A helical protein surface that mixes exposed hydrophobic side chains with acidic and basic ones poses a chemical problem: a binder must cover the nonpolar parts without burying a charge that has no partner. The target here is an outer membrane autotransporter barrel domain protein from an unclassified Sphingopyxis, possibly just one domain of it, and the binder is an antibody Fv. All structures and outcomes are computed predictions, and no binding has been measured.

Target sequence: MDRLDQIIELQSRFGALKQRAHDYRSNLGQQPEDQGLQLLDTVETVSRDQLDTLEKLKAQIIAGNSFLARFTLWMSNRNAAAMERLMNKAEEDVS

Starting design: VH: QVQLVQSGAEVKKPGASVKVSCETSGYNLEYFGISWVRQAPGHGLEWMGWITPLLDEINYAQKLQGRVTMTTDTSTSTAYMELRSLRSDDTAVYYCARSEVFLPYVDYWGQGTLVTVSS VL: DIQMTQSPSSVSASVGDRVTITCRASQGIGYYLAWFQHKPGKAPKLLIYAASRLFSGVPSRFSGSGSGTDFTLTISSLQPEDFATYYCQQYYMGSLTFGQGTRLEIK

Backbone model:
């Protein structure tokens, strides 16, 4: 997969994660558990930071910095998978 | 309040193994990682590796590959580090520290466990 | 592994002084850098993460700056409790590494 295509896919995943966390918070009512609030804050914060990082990575790829691209993509894939697992667990516990 | 409490000091002979425990409280270990860091006398801090239960991920420092095993038991909120084939230069204070899974800087540290390796 | 090099190795300063400690990475690490304070017989304490973000409960006289390869920790007005060894740590690569430390001593 082309590195620009990977960035676009990751941005889609983190965008979806932000929306999942937003929707989940809206469905919890007024007093979610502290653990649930911490999880949602983590998902939203990390997703926002990852979206910013991926946007900057596009510029780095254009400038030919392939070493940073490889490691940054590895970290972003790892973080997306972790966030998806966290959201799956959170949504499962509500049901 | 976040707390990491480590097992007590140990004296070992070269060639033996040591297993240090790190009991966590005040947070859910499943959502965080644990890094292990050591400091030999007169030396700086040396990162040994980390474990993240959420991702089933373990990452060992290259220098220690093959000699170290890190595990967690999330049901008892305890992390473990085992170092095998001990040498005298493994004498150090060993720390566990909580890390963020996603931005893996460490924040809260255990009190340290002195491991002395001598004949 | 990414090498982290601190300077100076030690610094002598008086209470009230402004102190700057630098850290250089052998390759770019973005903003994935933390600063720690370590006193003998105690566990290290996190001061700064993400190069410039102050950790909860840390006095505002501590500040961090930099990105890429060059980073600084600044103590704007040195207090008696600030005499310690300071470490930077990168957390960008799959293996984390510390700088060798900077010992801050009372003049």
């Amino acid at each position: 997969m082309d590195r620009l295509d990977q960035i676009i896919e990751l941005q889609s995943r983190f965008g979806a994660l932000k929306q999942r966390a937003h929707d989940y918070r809206s469905n919890l009512g007024q007093q979610p558990e502290d653990q649930g609030l911490q999880l949602l804050d983590t998902v939203e914060t990390v997703s926002r930071d990852q979206l910013d990082t991926l946007e900057k990575l596009k510029a780095q790829i254009i400038a030919g910095n392939s070493f940073l691209a490889r490691f940054t993509l590895w970290m972003s894939n790892r973080n997306a998978a972790a966030m998806e697992r966290l959201m799956n667990k959170a949504e499962e516990d509500v049901s | 309040q976040v707390q990491l409490v480590q097992s007590g000091a140990e004296v070992k002979k070269p060639g033996a193994s040591v297993k240090v425990s790190c009991e966590t409280s005040g947070y859910n270990l499943e959502y965080f990682g644990i890094s292990w860091v050591r400091q030999a006398p007169g030396h700086g801090l040396e990162w040994m590796g980390w474990i993240t239960p959420l991702l089933d991920e373990i990452n060992y420092a290259q220098k220690l590959q093959g000699r170290v095993t890190m595990t967690t038991d999330t049901s008892t909120s305890t992390a473990y580090m085992e170092l095998r084939s001990l040498r005298s230069d493994d004498t150090a204070v060993y720390y566990c520290a909580r890390s963020e899974v996603f931005l893996p800087y460490v924040d809260y540290w255990g009190q340290g466990t002195l491991v002395t390796v001598s004949s | 592994d990414i090498q982290m090099t601190q300077s100076p190795s030690s610094v002598s300063a008086s209470v009230g002084d402004r102190v700057t400690i630098t850290c250089r990475a052998s390759q770019g690490i973005g903003y994935y850098l933390a600063w720690f304070q370590h006193k003998p017989g105690k566990a290290p304490k996190l001061l700064i993460y993400a190069a410039s973000r102050l950790f909860s409960g840390v006095p505002s006289r501590f500040s961090g700056s930099g990105s890429g390869t060059d980073f600084t920790l600044t103590i704007s007005s040195l207090q008696p409790e600030d005499f310690a060894t300071y470490y930077c740590q990168q957390y960008y690569m799959g293996s984390l590494t510390f700088g060798q430390g900077t010992r801050l001593e009372i003049k």

Numbering is sequential along each chain. Binder residues are marked heavy or light, and unmarked residues belong to the target. Each trial mutates the working design, the best found so far.

The first trial combines heavy L55G, heavy V101I and light G94L. Heavy Leu55 rests on Arg78 and Ala82, the backbone of heavy Val101 hydrogen-bonds to Arg78, and light Gly94 grazes Phe71 and Trp74. In short, predicted binding is worse. The variant cannot be placed reliably on the target; lost leucine packing is one possible cause.

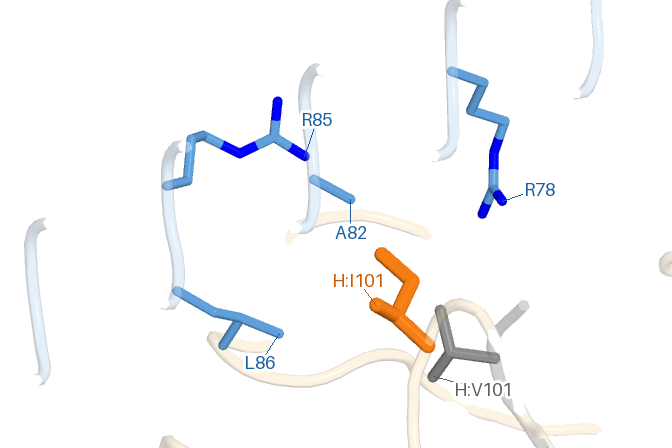
Heavy V101I near Arg78, Ala82, Arg85 and Leu86, with the old side chain gray, the new one orange and target residues blue. Here and below, any dashes link polar atoms that lie close in one sampled model; the text follows the consensus of the predictions, so the two can differ.

Trial 2 makes heavy E30A, light Y31R and light Y92E. Heavy Glu30 pairs with Lys89, light Tyr31 brushes Asp49, and light Tyr92 lies against Phe71 while hydrogen-bonding to Thr72 and the Leu68 backbone. So mutated, the binder is expected to bind less strongly. Its position becomes uncertain, perhaps because a salt bridge is removed and a carboxylate faces a nonpolar patch.

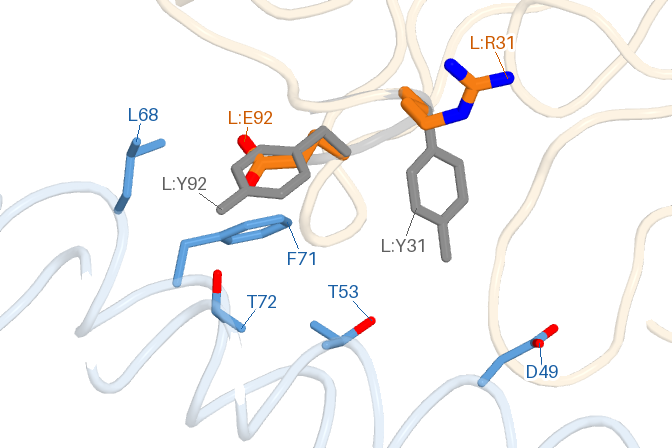
Light Y92E and Y31R, overlaid on the earlier pose, near Asp49, Leu68, Phe71 and Thr72.

Trial 3 introduces heavy L54W, E57M and V101E. Heavy Leu54 touches Leu86 and bonds through its backbone to Arg85, while heavy Glu57 and Val101 engage Arg78. Modelled binding deteriorates. No dependable arrangement emerges, and losing the salt bridge from heavy Glu57 may contribute.

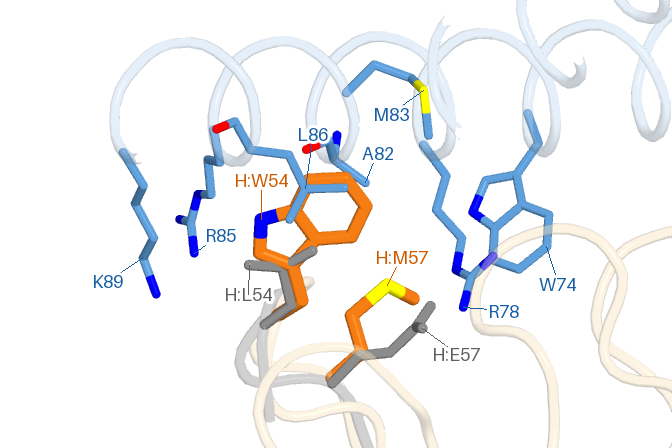
Heavy L54W and E57M, overlaid on the earlier pose, near Arg78, Arg85 and Leu86.

Trial 4 brings together heavy F32Y, heavy L54F and light G30I. Of the old residues, only heavy Leu54 makes steady contact, at Arg85 and Leu86. These mutations strengthen predicted binding, and the variant becomes the working design. Heavy Phe54 spreads over Arg85, Leu86 and Lys89, light Ile30 meets Thr53, and heavy Tyr32 just reaches Gln38. Elsewhere, heavy Leu103 gains Val46, light Tyr32 bonds to Gln50, and heavy Leu55 leaves Arg78. Broader packing probably helps, since an aromatic ring suits both leucine and the aliphatic stems of basic residues, but the credit cannot be divided.

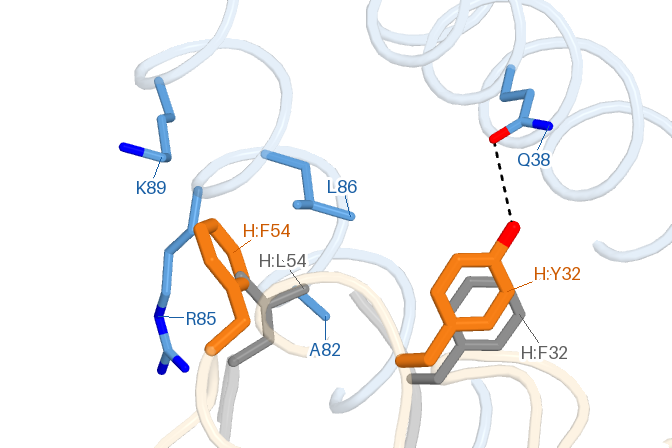
Heavy L54F and F32Y near Gln38, Arg85, Leu86 and Lys89.

Trial 5 comprises heavy V101W, heavy F102E and light Y92A. Heavy Val101 bonds to Arg78, light Tyr92 engages Phe71 and Thr72, and heavy Phe102 sits among Thr42, Val46, Asn79, Ala82, Met83 and Leu86. As a result of these mutations, much predicted affinity is lost. The complex is poorly defined, plausibly because two aromatic anchors disappear and a charge enters a largely hydrophobic pocket.

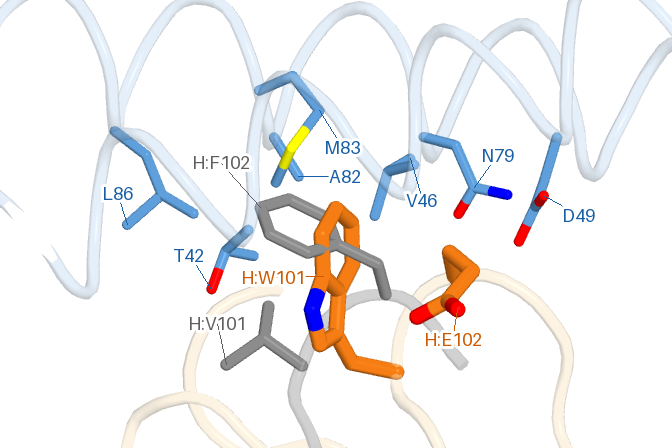
Heavy F102E and V101W near Thr42, Val46, Asn79, Met83 and Leu86.

Trial 6 tests heavy V101H alone, replacing the valine whose backbone bonds to Arg78. Put briefly, binding is likely to be far worse. The model finds no trustworthy placement. Histidine appears to fit poorly in the loop as it stands, although the contacts do not show why.

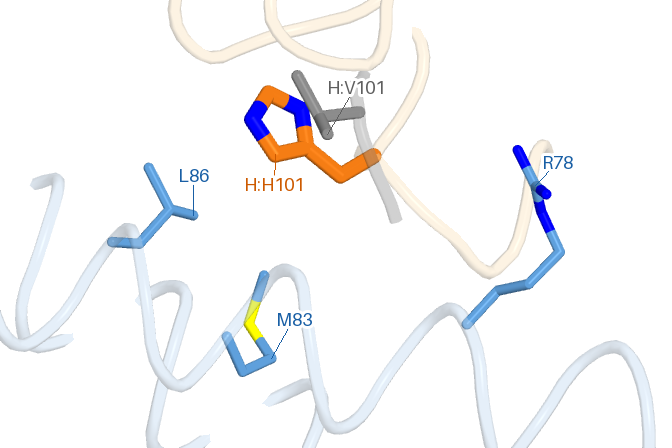
Heavy V101H near Arg78, Met83 and Leu86.

Trial 7 makes heavy Y31L, heavy L55E and light G94W. Heavy Tyr31 covers Leu86 and Lys89, heavy Leu55 touches Ala82, and light Gly94 has no stable partner. With these changes, the binder is predicted to bind much less strongly. Its docking is unresolved; a lost ring, a charge beside Ala82 or tryptophan's bulk could each be responsible.

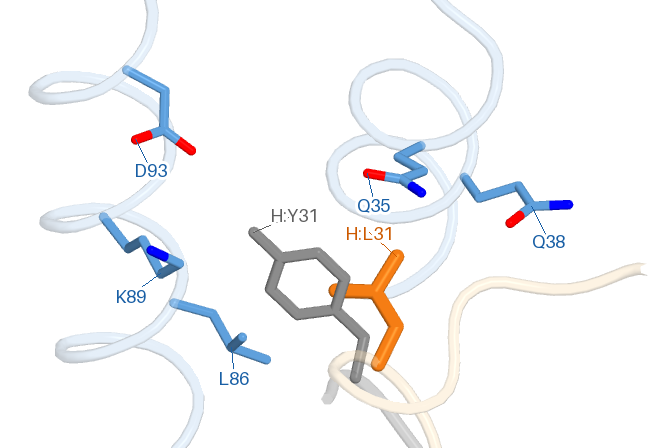
Heavy Y31L, overlaid on the earlier pose, near Gln35, Leu86 and Lys89.

Trial 8 is the single mutation light R53K, at an arginine that only skims Asp49. Computed binding improves, and the lysine is carried forward. It makes no steady contact itself, but light Tyr31 now leans on Lys56. The benefit may be indirect, with the smaller cation letting the neighbouring loop settle.

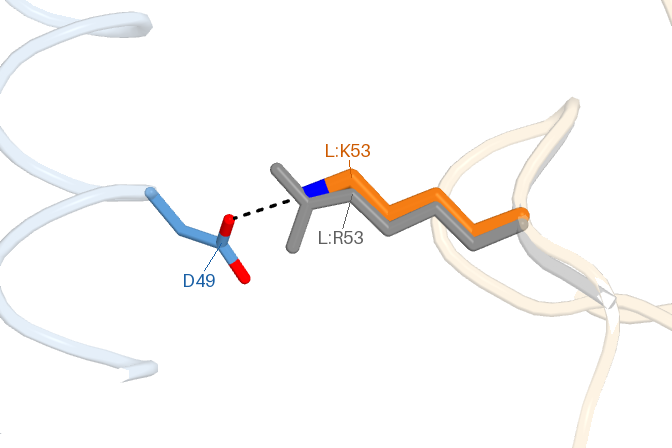
Light R53K near Asp49, with the old binder overlaid on the new pose.

Trial 9 combines heavy Y31D, heavy V101I and light Y31F. Heavy Tyr31 touches Leu86, heavy Val101 grazes Arg78, and light Tyr31 hydrogen-bonds to Asp49 and Thr53 besides meeting Lys56. The combination weakens predicted binding. Heavy Asp31 contacts Leu39 instead, heavy Ile101 remains marginal, and light Phe31 makes only glancing contacts. The missing hydrogen bonds and reduced cover of Leu86 are likely costs.

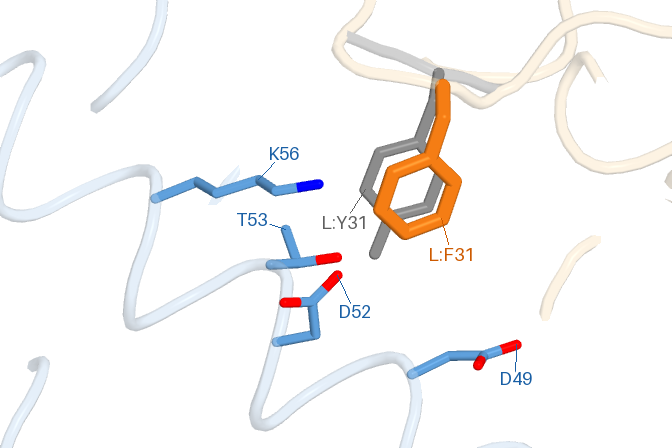
Light Y31F near Asp49, Asp52, Thr53 and Lys56.

Trial 10 introduces heavy E30K, heavy E100K and light Y31N. Heavy Glu30 lies loosely by Lys89, heavy Glu100 by Thr42 and Val46, and light Tyr31 bonds to Asp49 and Thr53. Predicted affinity falls sharply as a result. No clear binding mode survives, possibly because the charge reversals bring lysines toward a region already bearing Arg85 and Lys89.

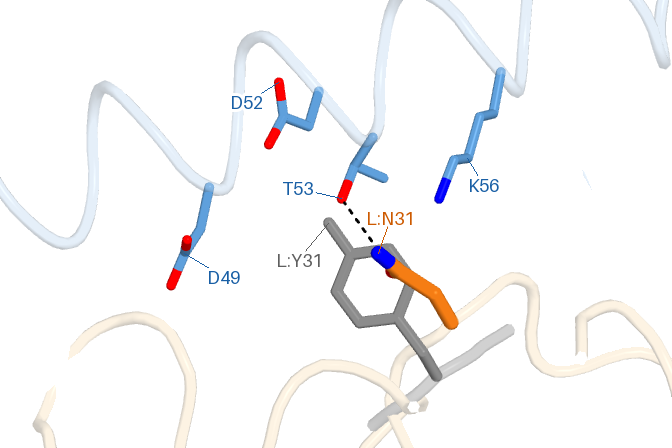
Light Y31N near Asp49, Asp52, Thr53 and Lys56.

Trial 11 makes heavy Y31I, heavy L103K and light G28T. Heavy Tyr31 rests on Leu86, heavy Leu103 on Val46 and Asp49, and light Gly28 brushes Leu68. In brief, expected binding is far worse. The variant is not placed with confidence; removing the ring or burying a lysine against Val46 might explain this.

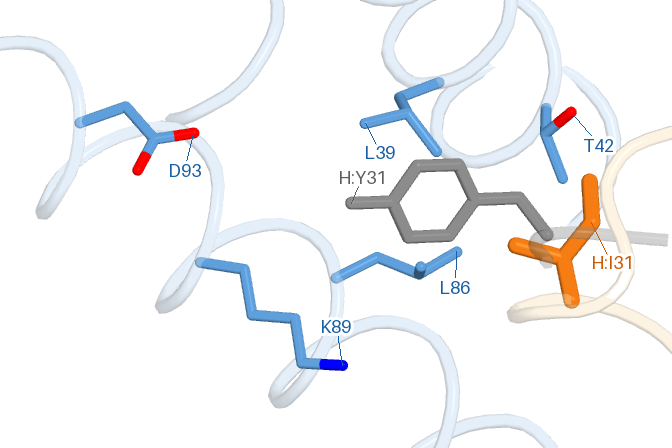
Heavy Y31I near Leu39, Leu86 and Lys89.

Trial 12 comprises heavy Y32F, light I30S and light Y31K. Heavy Tyr32 skims Gln38 and Thr42, light Ile30 touches Thr72, and light Tyr31 spans Asp49, Thr53 and Lys56. Thus altered, the binder is modelled to bind far less strongly. Its orientation is uncertain. Serine offers little packing, and the new lysine may be repelled by Lys56.

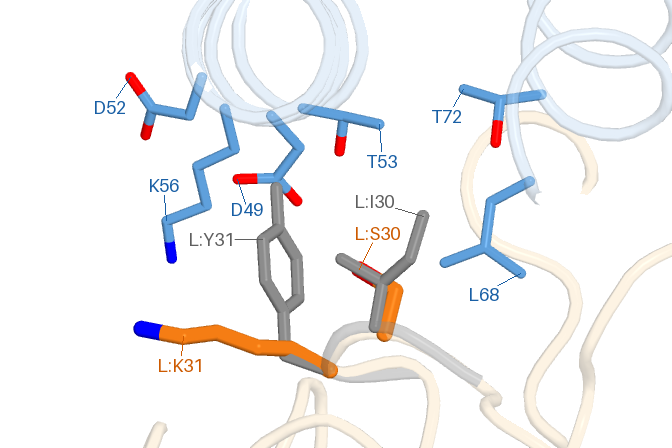
Light Y31K and I30S, overlaid on the earlier pose, near Asp49, Thr53, Lys56 and Thr72.

Trial 13 combines heavy Y27E, light G28I and light Y31E. Heavy Tyr27 and light Gly28 graze Gln38 and Leu68 respectively, while light Tyr31 bonds to Asp49 and Thr53. Predicted binding deteriorates greatly, and no credible complex forms. Light position 31 lies among both acids and a base, so either charge may meet repulsion, though the accompanying mutations confound this reading.

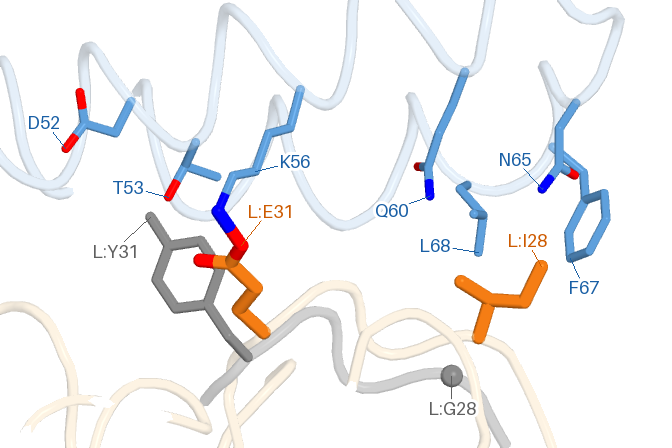
Light Y31E and G28I near Asp52, Thr53, Lys56 and Leu68.

Trial 14 introduces heavy Y31D, L55F and L103E, replacing residues that rest on Leu86, on Ala82, and on Val46 and Asp49, respectively. These mutations greatly weaken modelled binding. The interface is indeterminate; a glutamate close to Asp49 is one plausible liability.

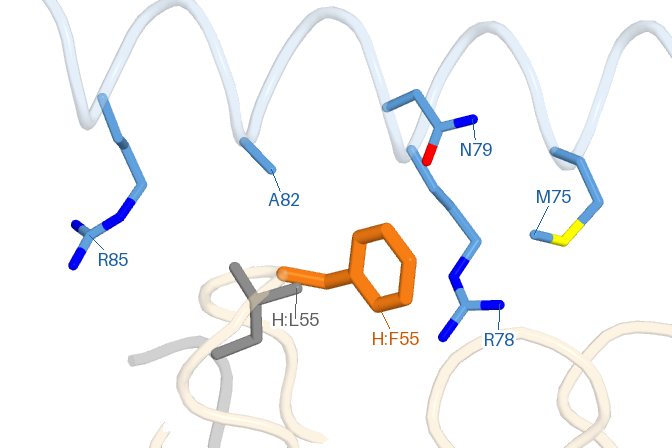
Heavy L55F near Arg78, Ala82 and Arg85.

Trial 15 makes heavy V101H, heavy L103Q and light M93G. Heavy Val101 brushes Arg78, heavy Leu103 meets Val46 and Asp49, and light Met93 lies on Phe71. As a result, predicted affinity is gained, and all three mutations enter the working design. Heavy His101 settles against Thr42, Thr45 and Val46, and heavy Gln103 hydrogen-bonds to Asn79. Heavy Phe102 gives up Val46 and Asn79 for a backbone bond to Arg78, and light Tyr92 engages Thr72 more closely as light Gly93 all but leaves Phe71. Since histidine alone fared badly in trial 6, it probably depends on this rearranged context.

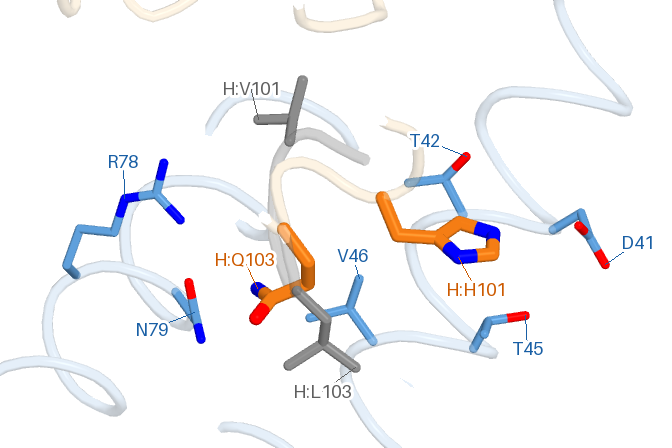
Heavy V101H and L103Q near Thr42, Thr45, Val46 and Asn79, with the old binder overlaid on the new pose.

Trial 16 combines heavy D107A, light Y31N and light G94L. Heavy Asp107 has no steady contact, light Tyr31 engages Asp49, Asp52, Thr53 and Lys56, and light Gly94 skims Phe71. In short, binding is likely better, and the variant becomes the working design. Light Leu94 reaches Trp74 and Arg78, light Asn31 retains Thr53 and Lys56, light Ile30 gains Lys56 and Leu68, and light Lys53 meets Asp49. The added packing may outweigh losses such as that between heavy His101 and Thr42. Both light mutations appeared earlier in poorer variants, so their company evidently matters.

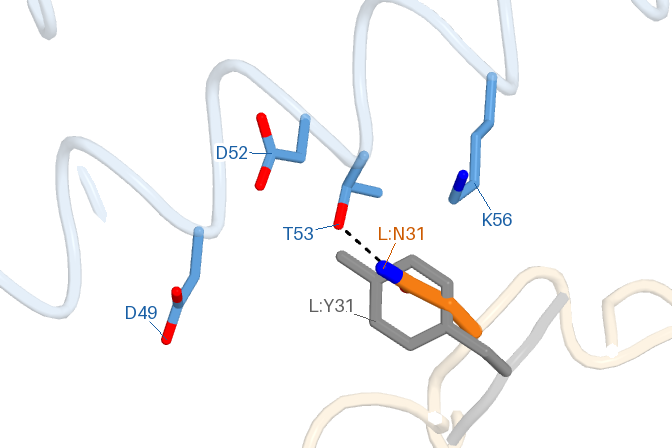
Light Y31N near Asp49, Asp52, Thr53 and Lys56.

Trial 17 makes heavy Y32F, light I30S and light L94G. Heavy Tyr32 grazes Gln38, light Ile30 covers Lys56, Leu68 and Thr72, and light Leu94 covers Trp74 and Arg78. With these mutations, the binder is expected to bind much less strongly. Heavy Phe32 still grazes Gln38, but light Ser30 keeps only Leu68, light Gly94 loses its partners, and light Asn31 disengages. Shrinking the two aliphatic side chains probably loosens the light chain's hold.

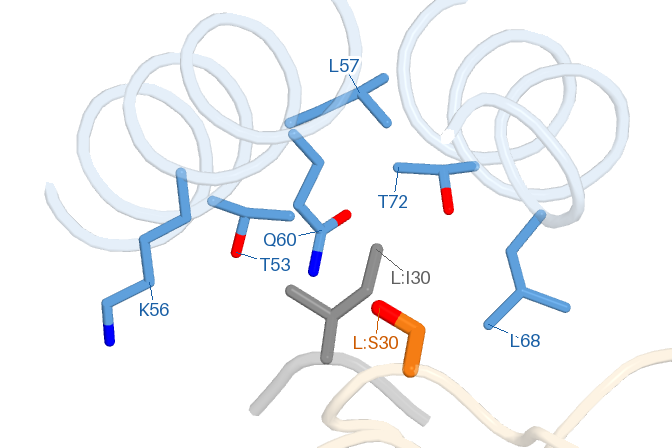
Light I30S near Thr53, Lys56, Leu68 and Thr72.

Trial 18 introduces heavy S99P, heavy Y105D and light S52D, all at positions without steady target contact. Computed binding deteriorates markedly. The new residues make no steady contact either, yet heavy Gly26 and Tyr32 gain bonds to Gln38, while heavy His101 loses Thr45, heavy Gln103 loses Asn79 and light Ile30 loses Leu68. The mutations may distort the loops that present these side chains.

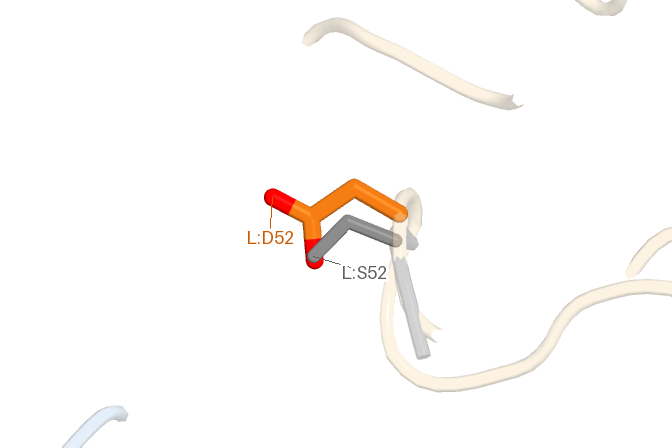
Light S52D, with no target residue close enough to be drawn.

The best design overall is that of trial 16, carrying heavy F32Y, L54F, V101H, L103Q and D107A with light G30I, Y31N, R53K, M93G and G94L. It is predicted to bind far better than the starting design, although its modelled interface is only moderately confident.

Final design: VH: QVQLVQSGAEVKKPGASVKVSCETSGYNLEYYGISWVRQAPGHGLEWMGWITPFLDEINYAQKLQGRVTMTTDTSTSTAYMELRSLRSDDTAVYYCARSEHFQPYVAYWGQGTLVTVSS VL: DIQMTQSPSSVSASVGDRVTITCRASQGIINYLAWFQHKPGKAPKLLIYAASKLFSGVPSRFSGSGSGTDFTLTISSLQPEDFATYYCQQYYGLSLTFGQGTRLEIK

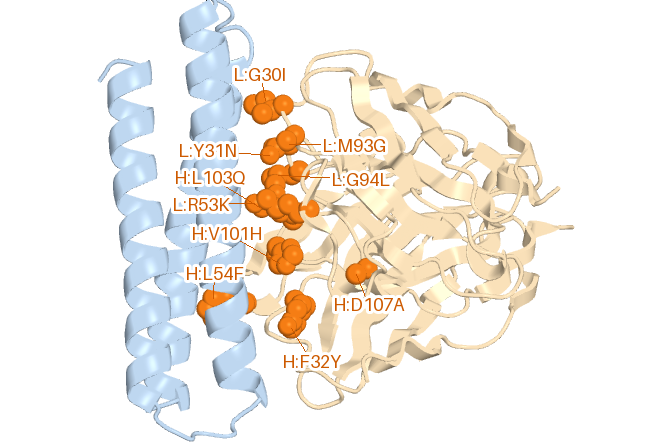
The final complex, with the target pale blue, the binder pale orange and side chains that differ from the start as orange spheres.

For this target, the predictions favor aromatic residues at heavy 31, 54 and 102 around Leu86, and tyrosine at light 92 against Leu68, Phe71 and Thr72. They favor aliphatic side chains at light 30, light 94 and heavy 55, covering Leu68, Trp74 and Ala82 respectively. Uncharged hydrogen bonders suit light 31 at Thr53, light 32 at Gln50 and heavy 103 at Asn79, while histidine at heavy 101 is favored only in the context of trial 15. Charges are best kept where they have partners, as heavy Glu57 has in Arg78 and light Lys53 in Asp49 and Asp52, despite nearby Arg48. With the caveat that most mutations were tested in groups, the predictions disfavor charges at heavy 102, heavy 103 and light 31, loss of the aromatic and aliphatic anchors, and drastic substitutions in the residues that support the loops.